Substitutions in a nanobody against a WYL domain-containing protein

The target is a WYL domain-containing protein from Bacillales, and the sequence used here may be a single domain of it. Its site combines a strand surface running from Glu59 to Arg65, a loop around Ala30, and a helical patch that includes Tyr144, Pro146 and Trp147.

Target sequence: MPASRACSILKELLEAALEQRVVTIAYEAASRRERMIQPLGLYTMNGLWYCQAYCFLAEDYRVFRVDRVKDFSHEADQSRRLDTTEEHIQTWILRTDESEALELEVDLTPEGVRRCQSDLWLSQSVKLREDGSGTIRTMMSASYAPWAVHFFLGFGTEANVKHPSAVREQIQSKLREMLNQYADSK

The binder is a nanobody of 126 residues, numbered sequentially rather than by an antibody scheme.

Starting sequence: QVQLVESGGGLVQAGDSLRLSCAASGRADSIENYAWFRQAPGKEREFVAAINWLYDSKYYADSVRGRFTISKDNAKNTVNLRMNSLKSEDTAIYYCAADPETFVNTRYRERHFEYWGQGTQVTVSS

Predicted starting complex, target first:
């Protein structure tokens, strides 16, 4: 049982996201505070699992590395639960965020579509094509541009962010930096 | 526990440059966000710049964008703030802040950071 604790926590976070439940976690030894969170979805990047969540301590959205979750509890105030249907999440984010709203437009390969389906925030925004490819067109707060850059850059060639230009340009800048790292093999 | 130590402050004239450094020690490998805040006399502490490890992204307050650059040195667990074209309005105590959570937006509030340095004074004479 102890050897599979991280796997157990991953399962519990995924189930809470699917069931729209609020949970309590102890996150990484660098912080002593327990957090009441509502998981929204999980994804992998660079061999690690990440949990997108609303953090009630921060009163804002956060991403948690699953391997840094030290304890998990179902004991949490479910009356604080956010309605995480696509329409309510988008409306809630725009209502609670005073930053400029921007159109997010992304072209997705079939594999890109599959990766988005585990994300409660974006999964309902995907418009499918017959070949399994798709597009996202939705509104996002400008303050979330760094998240969008991180999220879609991780898709590699499976996603192409068309708008907003701030996200697209930051992705281009990151790709140039990465290409430069490989320009001289020393 | 994480300890943050700022250095590089001092007295300079308007138009000069300074470089602040923040050395992180202890459990610093668990930190995902570093930020600089500053507090001028009689004012509340305000956000200056942040760097996010997961996103490898940098964000600046409007008052310093284009003049200040935040950067990191992965080998030394240090975060730097290069301040160019300093103005008298930049006079403040500058604080390094750190937090293990990954922020998904650019709303950097004082209460979001668990660890703080003791600050370094920057004084810009006109």
């Amino acid at each position: 049982m102890p050897a599979s604790r991280a796997c157990s926590i991953l399962k519990e976070l995924l189930e809470a996201a699917l069931e729209q439940r609020v949970v309590t976690i102890a996150y990484e030894a660098a912080s002593r505070r327990e957090r009441m969170i509502q998981p929204l979805g999980l994804y992998t990047m660079n061999g690690l699992w990440y949990c997108q969540a609303y953090c009630f301590l921060a009163e804002d959205y956060r991403v948690f590395r699953v391997d840094r979750v030290k304890d998990f509890s179902h004991e949490a105030d479910q009356s604080r639960r956010l309605d995480t249907t696509e329409e309510h999440i988008q409306t809630w984010i725009l209502r609670t965020d005073e930053s400029e709203a921007l159109e997010l437009e992304v072209d997705l390969t079939p594999e890109g579509v599959r990766r988005c389906q585990s994300d409660l925030w974006l999964s309902q925004s995907v418009k499918l094509r017959e070949d399994g490819s798709g597009t996202i067109r939705t509104m996002m707060s400008a303050s979330y541009a760094p998240w969008a850059v991180h999220f879609f850059l991780g898709f590699g060639t499976e996603a192409n962010v068309k708008h907003p230009s701030a996200v697209r340009e930051q992705i281009q800048s990151k790709l140039r930096e990465m290409l430069n790292q490989y320009a001289d093999s020393k | 526990q994480v300890q943050l130590v700022e250095s590089g402050g001092g007295l300079v004239q308007a138009g000069d440059s300074l470089r602040l450094s923040c050395a992180a020690s202890g459990r610093a490998d668990s930190i995902e966000n570093y930020a600089w805040f500053r507090q001028a006399p009689g004012k509340e502490r305000e956000f200056v710049a942040a760097i996010n490890w997961l996103y490898d992204s940098k964000y600046y307050a409007d008052s310093v964008r284009g003049r200040f650059t935040i950067s990191k040195d992965n080998a030394k667990n240090t975060v730097n703030l290069r301040m160019n074209s300093l103005k008298s309005e930049d006079t403040a105590i500058y604080y390094c802040a750190a937090d293990p959570e990954t922020f998904v937006n650019t709303r950097y509030r004082e209460r979001h950071f668990e660890y703080w340095g003791q600050g370094t004074q920057v004084t810009v004479s006109s």

All structures and outcomes here are computed, and none has been confirmed by experiment. Each candidate carries one or more substitutions and is compared with the template, meaning the best design so far.

The first candidate is S30P in CDR1, where the binder's Ser30 rests against target Glu28 and hydrogen-bonds through its backbone to Arg68. Taken alone, this variant is predicted to bind less tightly than the template. Proline only grazes Arg68, and the distant binder residue Arg107 loses its hydrogen bonds. The rigid ring probably restricts a backbone that needs to face Arg68.

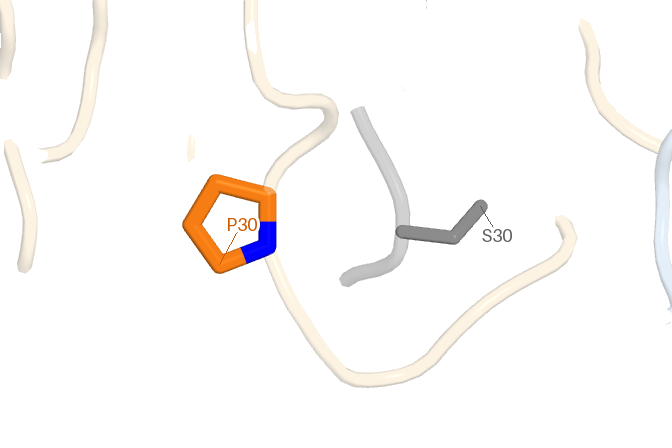
S30P, with the old binder laid onto the new pose, the old side chain gray and the new one orange; no target residue (blue in these close-ups) is near enough to be drawn. Each close-up shows one of several predicted models, with close polar atoms joined by dashes; the description keeps to bonds found in a majority of the models.

T106S changes CDR3, where the binder's Thr106 makes a backbone-to-backbone hydrogen bond with target Ser143 and leans on Pro146. The predicted effect on binding is unfavorable, and the complex cannot be modelled reliably. Serine keeps the hydroxyl but lacks the methyl group, which may be needed to cover Pro146 or steady the loop.

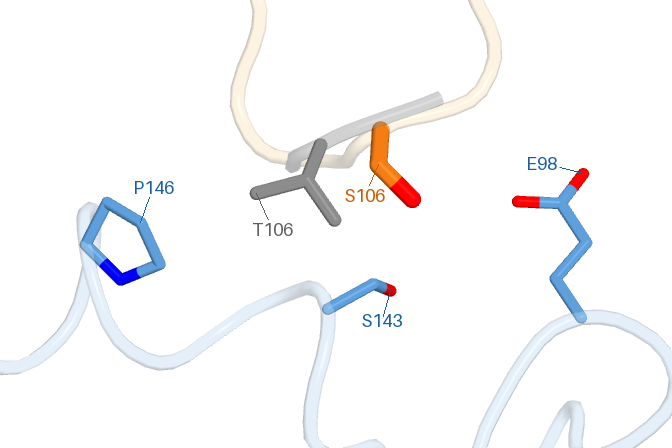
T106S near target Glu98, Ser143 and Pro146.

N105M, T106Y and E114Y come together in CDR3. Besides Thr106, they replace Asn105, which hydrogen-bonds to target Asp60 and Tyr144, and Glu114, which hydrogen-bonds to target Ser31. The resulting nanobody is predicted to be a far looser binder than the template. No trustworthy pose emerges. Lost polar contacts and added bulk are both plausible causes, but no single substitution can be blamed.

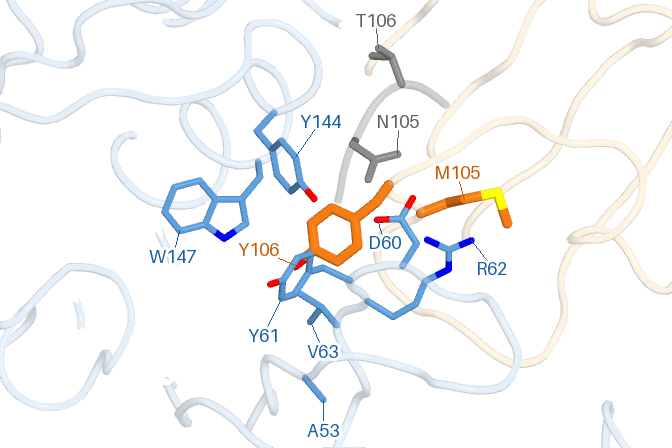
T106Y and N105M, laid onto the earlier design's pose, with target Asp60, Tyr61, Tyr144 and Trp147.

S30L returns to the binder serine that touches target Glu28 and Arg68. Basically, it pushes predicted binding upward, and this candidate becomes the template. Leucine keeps the backbone bond to Arg68 while packing against Glu28, Ala29 and Arg68. Charged residues have hydrocarbon stems, and a larger nonpolar side chain probably covers this surface better than serine can.

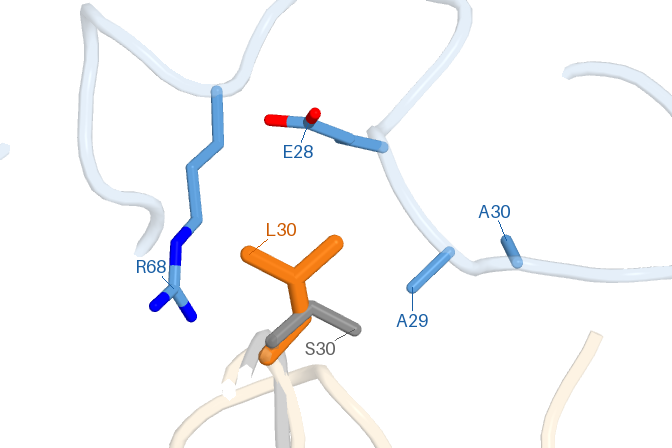
S30L with target Glu28, Ala29, Ala30 and Arg68.

E101V replaces a CDR3 glutamate that forms salt bridges with target Arg35 and Arg62 and also lies against Tyr27 and Phe64. This variant is expected to bind more tightly than the template, so Val101 is carried forward with Leu30. The salt bridges disappear, while packing on Tyr27, Arg62 and Phe64 remains. A charge pays to shed its water, and beside these aromatic rings the salt bridges may not have repaid that cost.

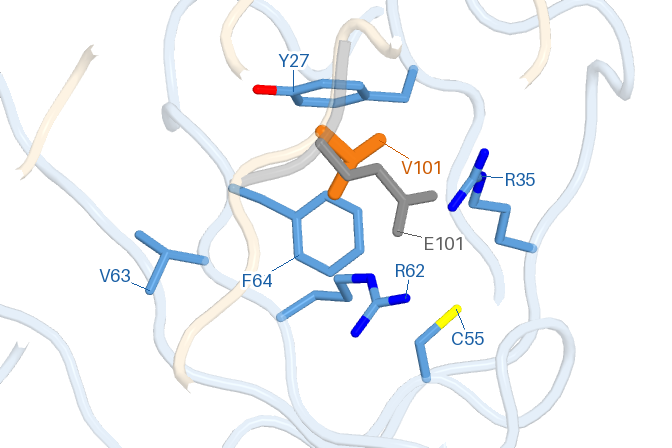
E101V with target Tyr27, Arg35, Arg62 and Phe64.

The next candidate combines D56F and S57N in CDR2 with T106A. The binder's Asp56 holds target Lys174 by a salt bridge and a backbone hydrogen bond, Ser57 touches Pro146, and Thr106 packs on Ser143 and Pro146. The computed effect on binding is unfavorable. Phe56 merely rests on Lys174, Asn57 brushes its neighbors, and Ala106 keeps the backbone bond without the packing. Any of these losses could contribute.

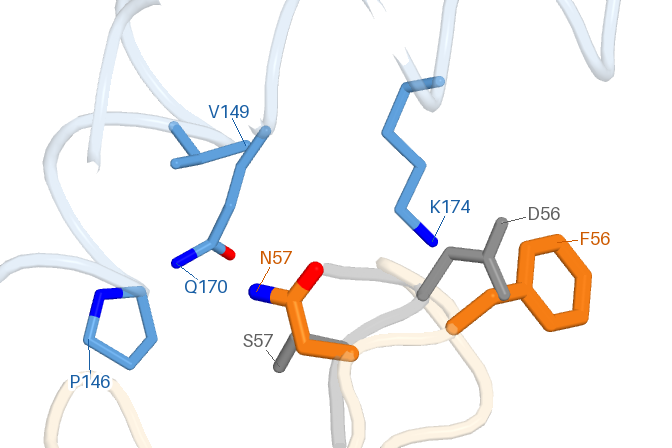
D56F and S57N with target Pro146, Val149, Gln170 and Lys174.

It is S57R that is evaluated next, replacing only the binder serine against target Pro146, and the result is predicted to bind far more loosely than the template. Arginine reaches the backbone of Ser143, but the binder's Tyr55 leaves His150, Asp56 loses its backbone bond to Lys174, and Val104 leaves Val63. The long side chain seems to gain its contact by unseating others.

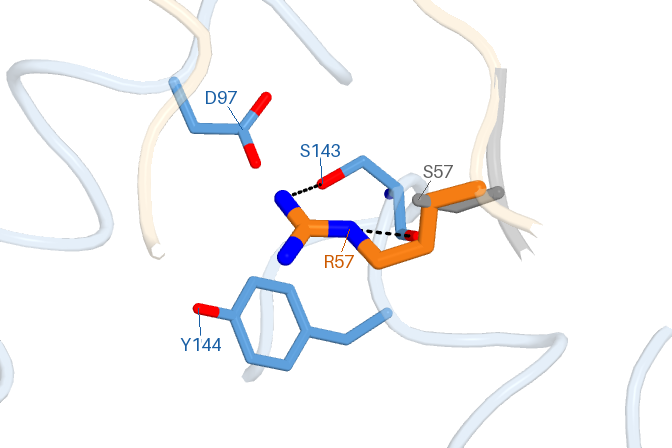
S57R, with the old binder laid onto the new pose, near target Asp97, Ser143 and Tyr144.

E114Y now appears by itself. In the template, Glu114 lies against target Ala30 and Ser31 and hydrogen-bonds to the latter. The substitution leaves predicted binding essentially where it was, and the template stays. Tyrosine gives up the hydrogen bonds and packs on Ala30 and Arg33. Those bonds appear dispensable, and this substitution alone is unlikely to explain the earlier result with N105M and T106Y.

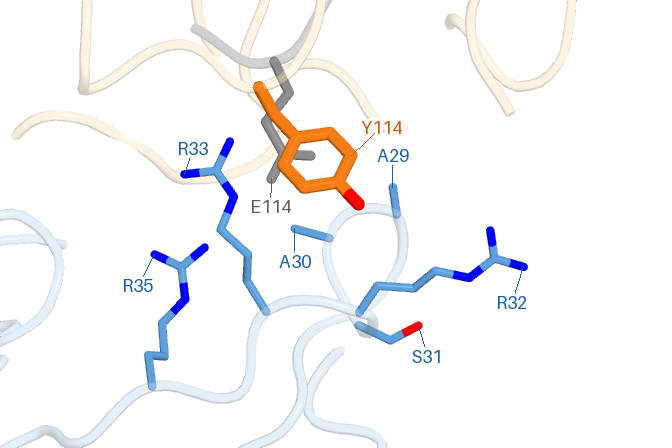
E114Y with target Ala30, Ser31, Arg32 and Arg33.

Y55Q replaces the CDR2 tyrosine that spans target Pro146, Trp147 and His150. Taken alone, the variant is predicted to bind less tightly than the template. Glutamine reaches only His150, and the neighboring binder residues Leu54 and Ser57 lose contact with Tyr50 and Pro146, respectively. A broad aromatic face likely suits this cluster of rings better than a flexible amide.

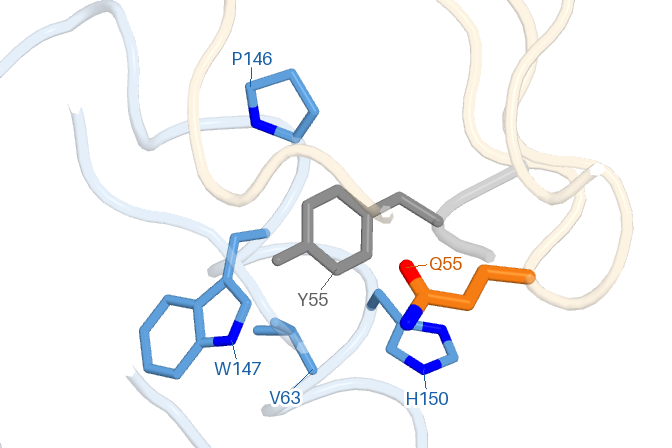
Y55Q with target Val63, Pro146, Trp147 and His150.

R107L, E114Y and Y115R all fall in CDR3. The binder's Arg107 forms salt bridges with target Asp60 and Asp97, Glu114 bonds to Ser31, and Tyr115 bonds to the backbone of Ala29. The modelled effect on binding is strongly unfavorable. Leu107 packs on Asp97 and Ser143 without polar bonds, while Tyr114 and Arg115 hardly reach Ser31. Since E114Y is neutral alone, suspicion falls on the other substitutions or on their combination.

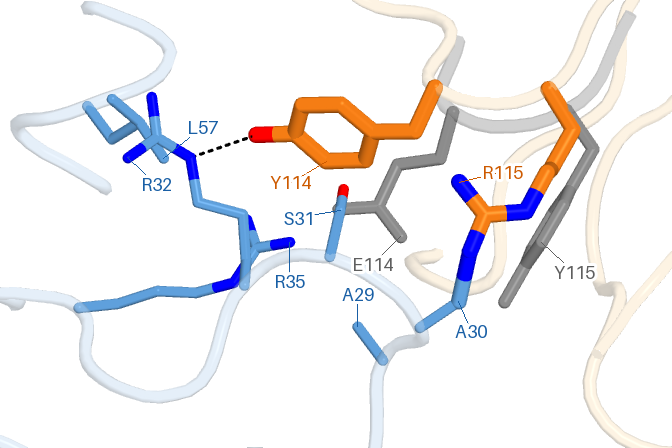
E114Y and Y115R with target Ala29, Ala30, Ser31 and Arg32.

With E114V, the binder glutamate beside target Ala30 and Ser31 is evaluated again, and the resulting nanobody is predicted to bind about as tightly as the template, which is retained. Valine simply rests on Ser31. Acidic, aromatic and small branched side chains all fare alike here, suggesting that this one contributes little.

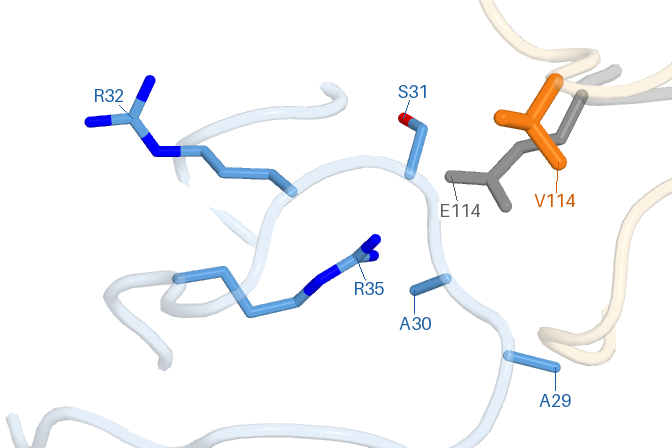
E114V with target Ala29, Ala30, Ser31 and Arg32.

N105T, T106G and R111K form another CDR3 candidate. The binder's Asn105 links target Asp60 and Tyr144, Thr106 pairs with the Ser143 backbone, and Arg111 bonds to the Ala58 backbone and forms a salt bridge with Glu59. Together, the substitutions push predicted binding downward. Thr105 keeps only the Asp60 bond, Gly106 scarcely meets Ser143, and Lys111 keeps only the salt bridge. Glycine may also loosen the loop, though the effects cannot be separated.

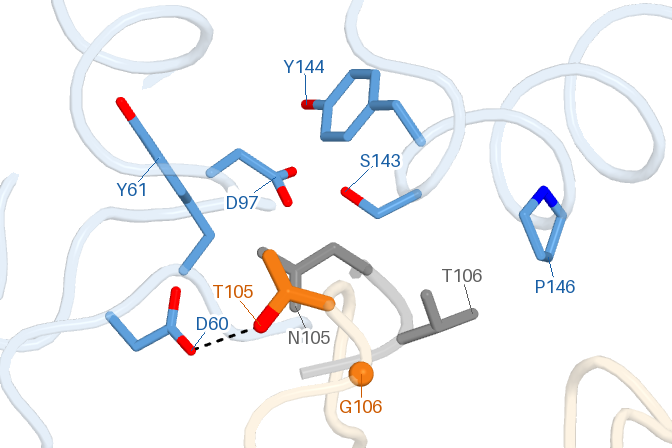
N105T and T106G with target Asp60, Ser143, Tyr144 and Pro146.

Y55F, V101A and E114P alter the binder's tyrosine on target Pro146, Trp147 and His150, its valine on Tyr27, Arg62 and Phe64, and its glutamate at Ser31. This variant is expected to bind far less tightly than the template. Its pose is too uncertain for contacts to explain why. A missing hydroxyl, reduced packing and a constrained backbone are all possible causes.

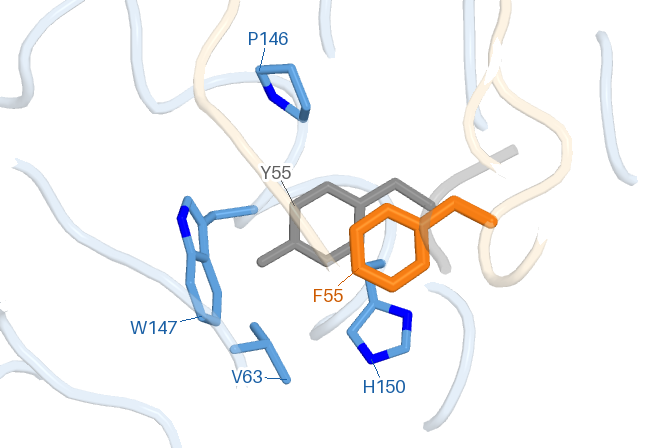
Y55F with target Val63, Pro146, Trp147 and His150.

R111I replaces just the binder arginine that engages target Glu59 and the Ala58 backbone. Its predicted effect on binding is unfavorable. Isoleucine finds no lasting contact with the target, probably because it has neither the reach nor the charge for this acidic edge.

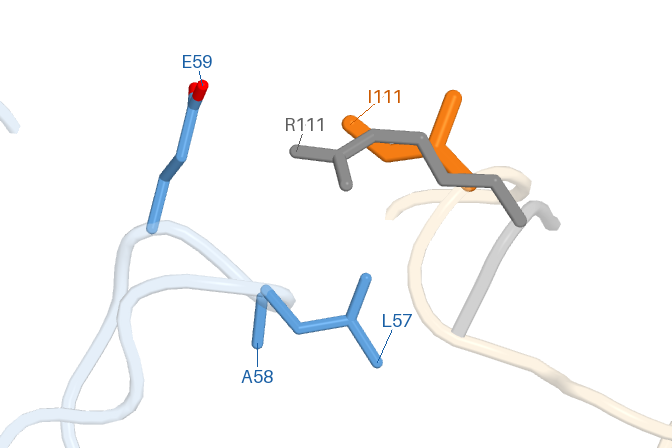
R111I with target Leu57, Ala58 and Glu59.

L30I is evaluated where the binder's leucine packs against target Glu28, Ala29 and Arg68, and the result is computed to be about as tight a binder as the template. Leu30 stays. Isoleucine packs only on Ala29 but keeps the backbone bond to Arg68, so nonpolar bulk with that bond intact seems to matter more than exact shape.

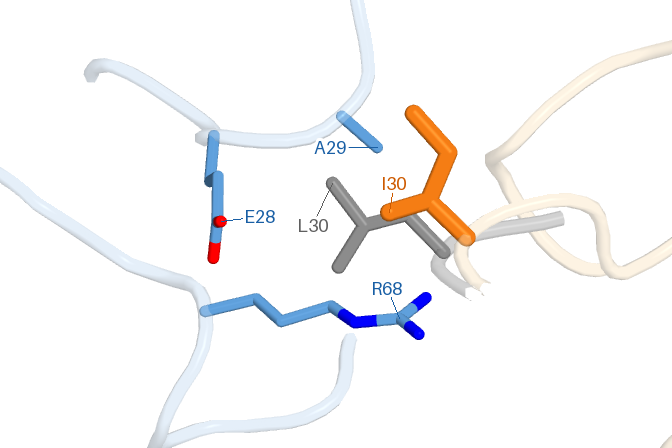
L30I with target Glu28, Ala29 and Arg68.

R27D in CDR1 comes with V104I and R107H in CDR3. The binder's Arg27 by now only skims target Glu28, Val104 sits against Tyr61, Arg62, Val63 and Tyr144, and Arg107 pairs with Asp60 and Asp97. The combination moves predicted binding upward and becomes the template. Asp27 makes no stable contact, Ile104 trades Arg62 for Trp147, and His107 packs against and hydrogen-bonds to Asp97 and Ser143. Fuller filling of the aromatic patch and a compact polar fit are plausible reasons, but no substitution is isolated, and Val104 also reaches Trp147 in candidates that bring no gain.

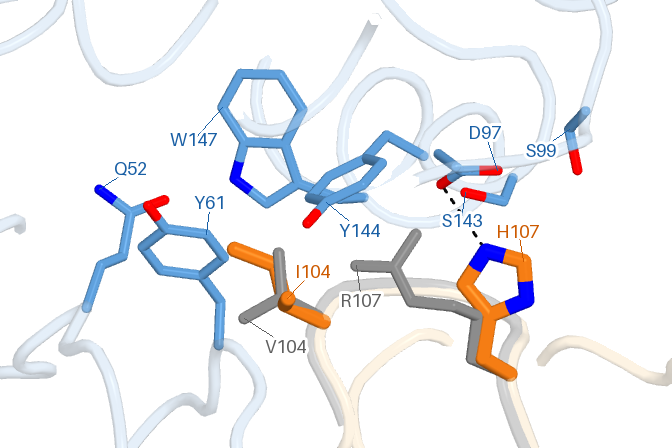
V104I and R107H with target Tyr61, Asp97, Ser143, Tyr144 and Trp147.

This is the best design overall, carrying R27D, S30L, E101V, V104I and R107H. Its interface is modelled with confidence, and it is predicted to bind far better than the starting nanobody.

Final sequence: QVQLVESGGGLVQAGDSLRLSCAASGDADLIENYAWFRQAPGKEREFVAAINWLYDSKYYADSVRGRFTISKDNAKNTVNLRMNSLKSEDTAIYYCAADPVTFINTHYRERHFEYWGQGTQVTVSS

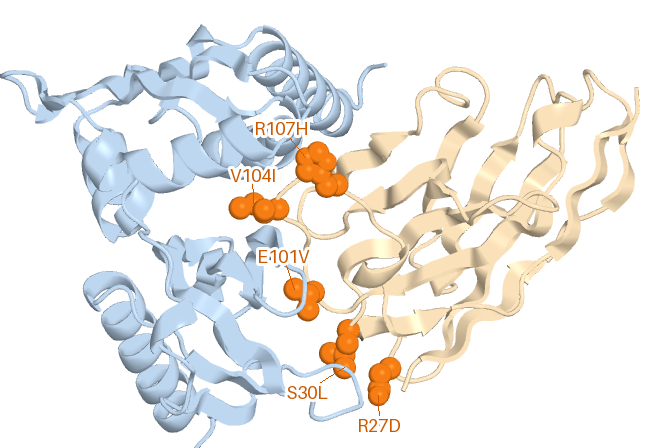
The whole final complex, with the target pale blue, the binder pale orange and the side chains that differ from the start as orange spheres.

The predictions favor a binder whose CDR3 pairs with the target backbone, through Thr102 at Val63 and Thr106 at Ser143, with nonpolar packing around it. Binder position 101 prefers valine to glutamate against target Tyr27 and Phe64. Position 30 prefers leucine or isoleucine, with its backbone bonded to Arg68. The helical patch favors aromatic Tyr55 and small Ser57, and the best design puts isoleucine at binder position 104 against target Tyr144 and Trp147.

Among polar side chains, the predictions favor Arg111 beside target Glu59. They also support keeping Asn105, Asp56 facing target Lys174, and a hydrogen-bond donor at position 107 near target Asp97, although those positions are changed only in combinations. Binder position 114 accepts glutamate, tyrosine or valine. The choices to avoid are proline at 30, glutamine at 55, arginine at 57, isoleucine at 111, and trimming Thr106, even to serine.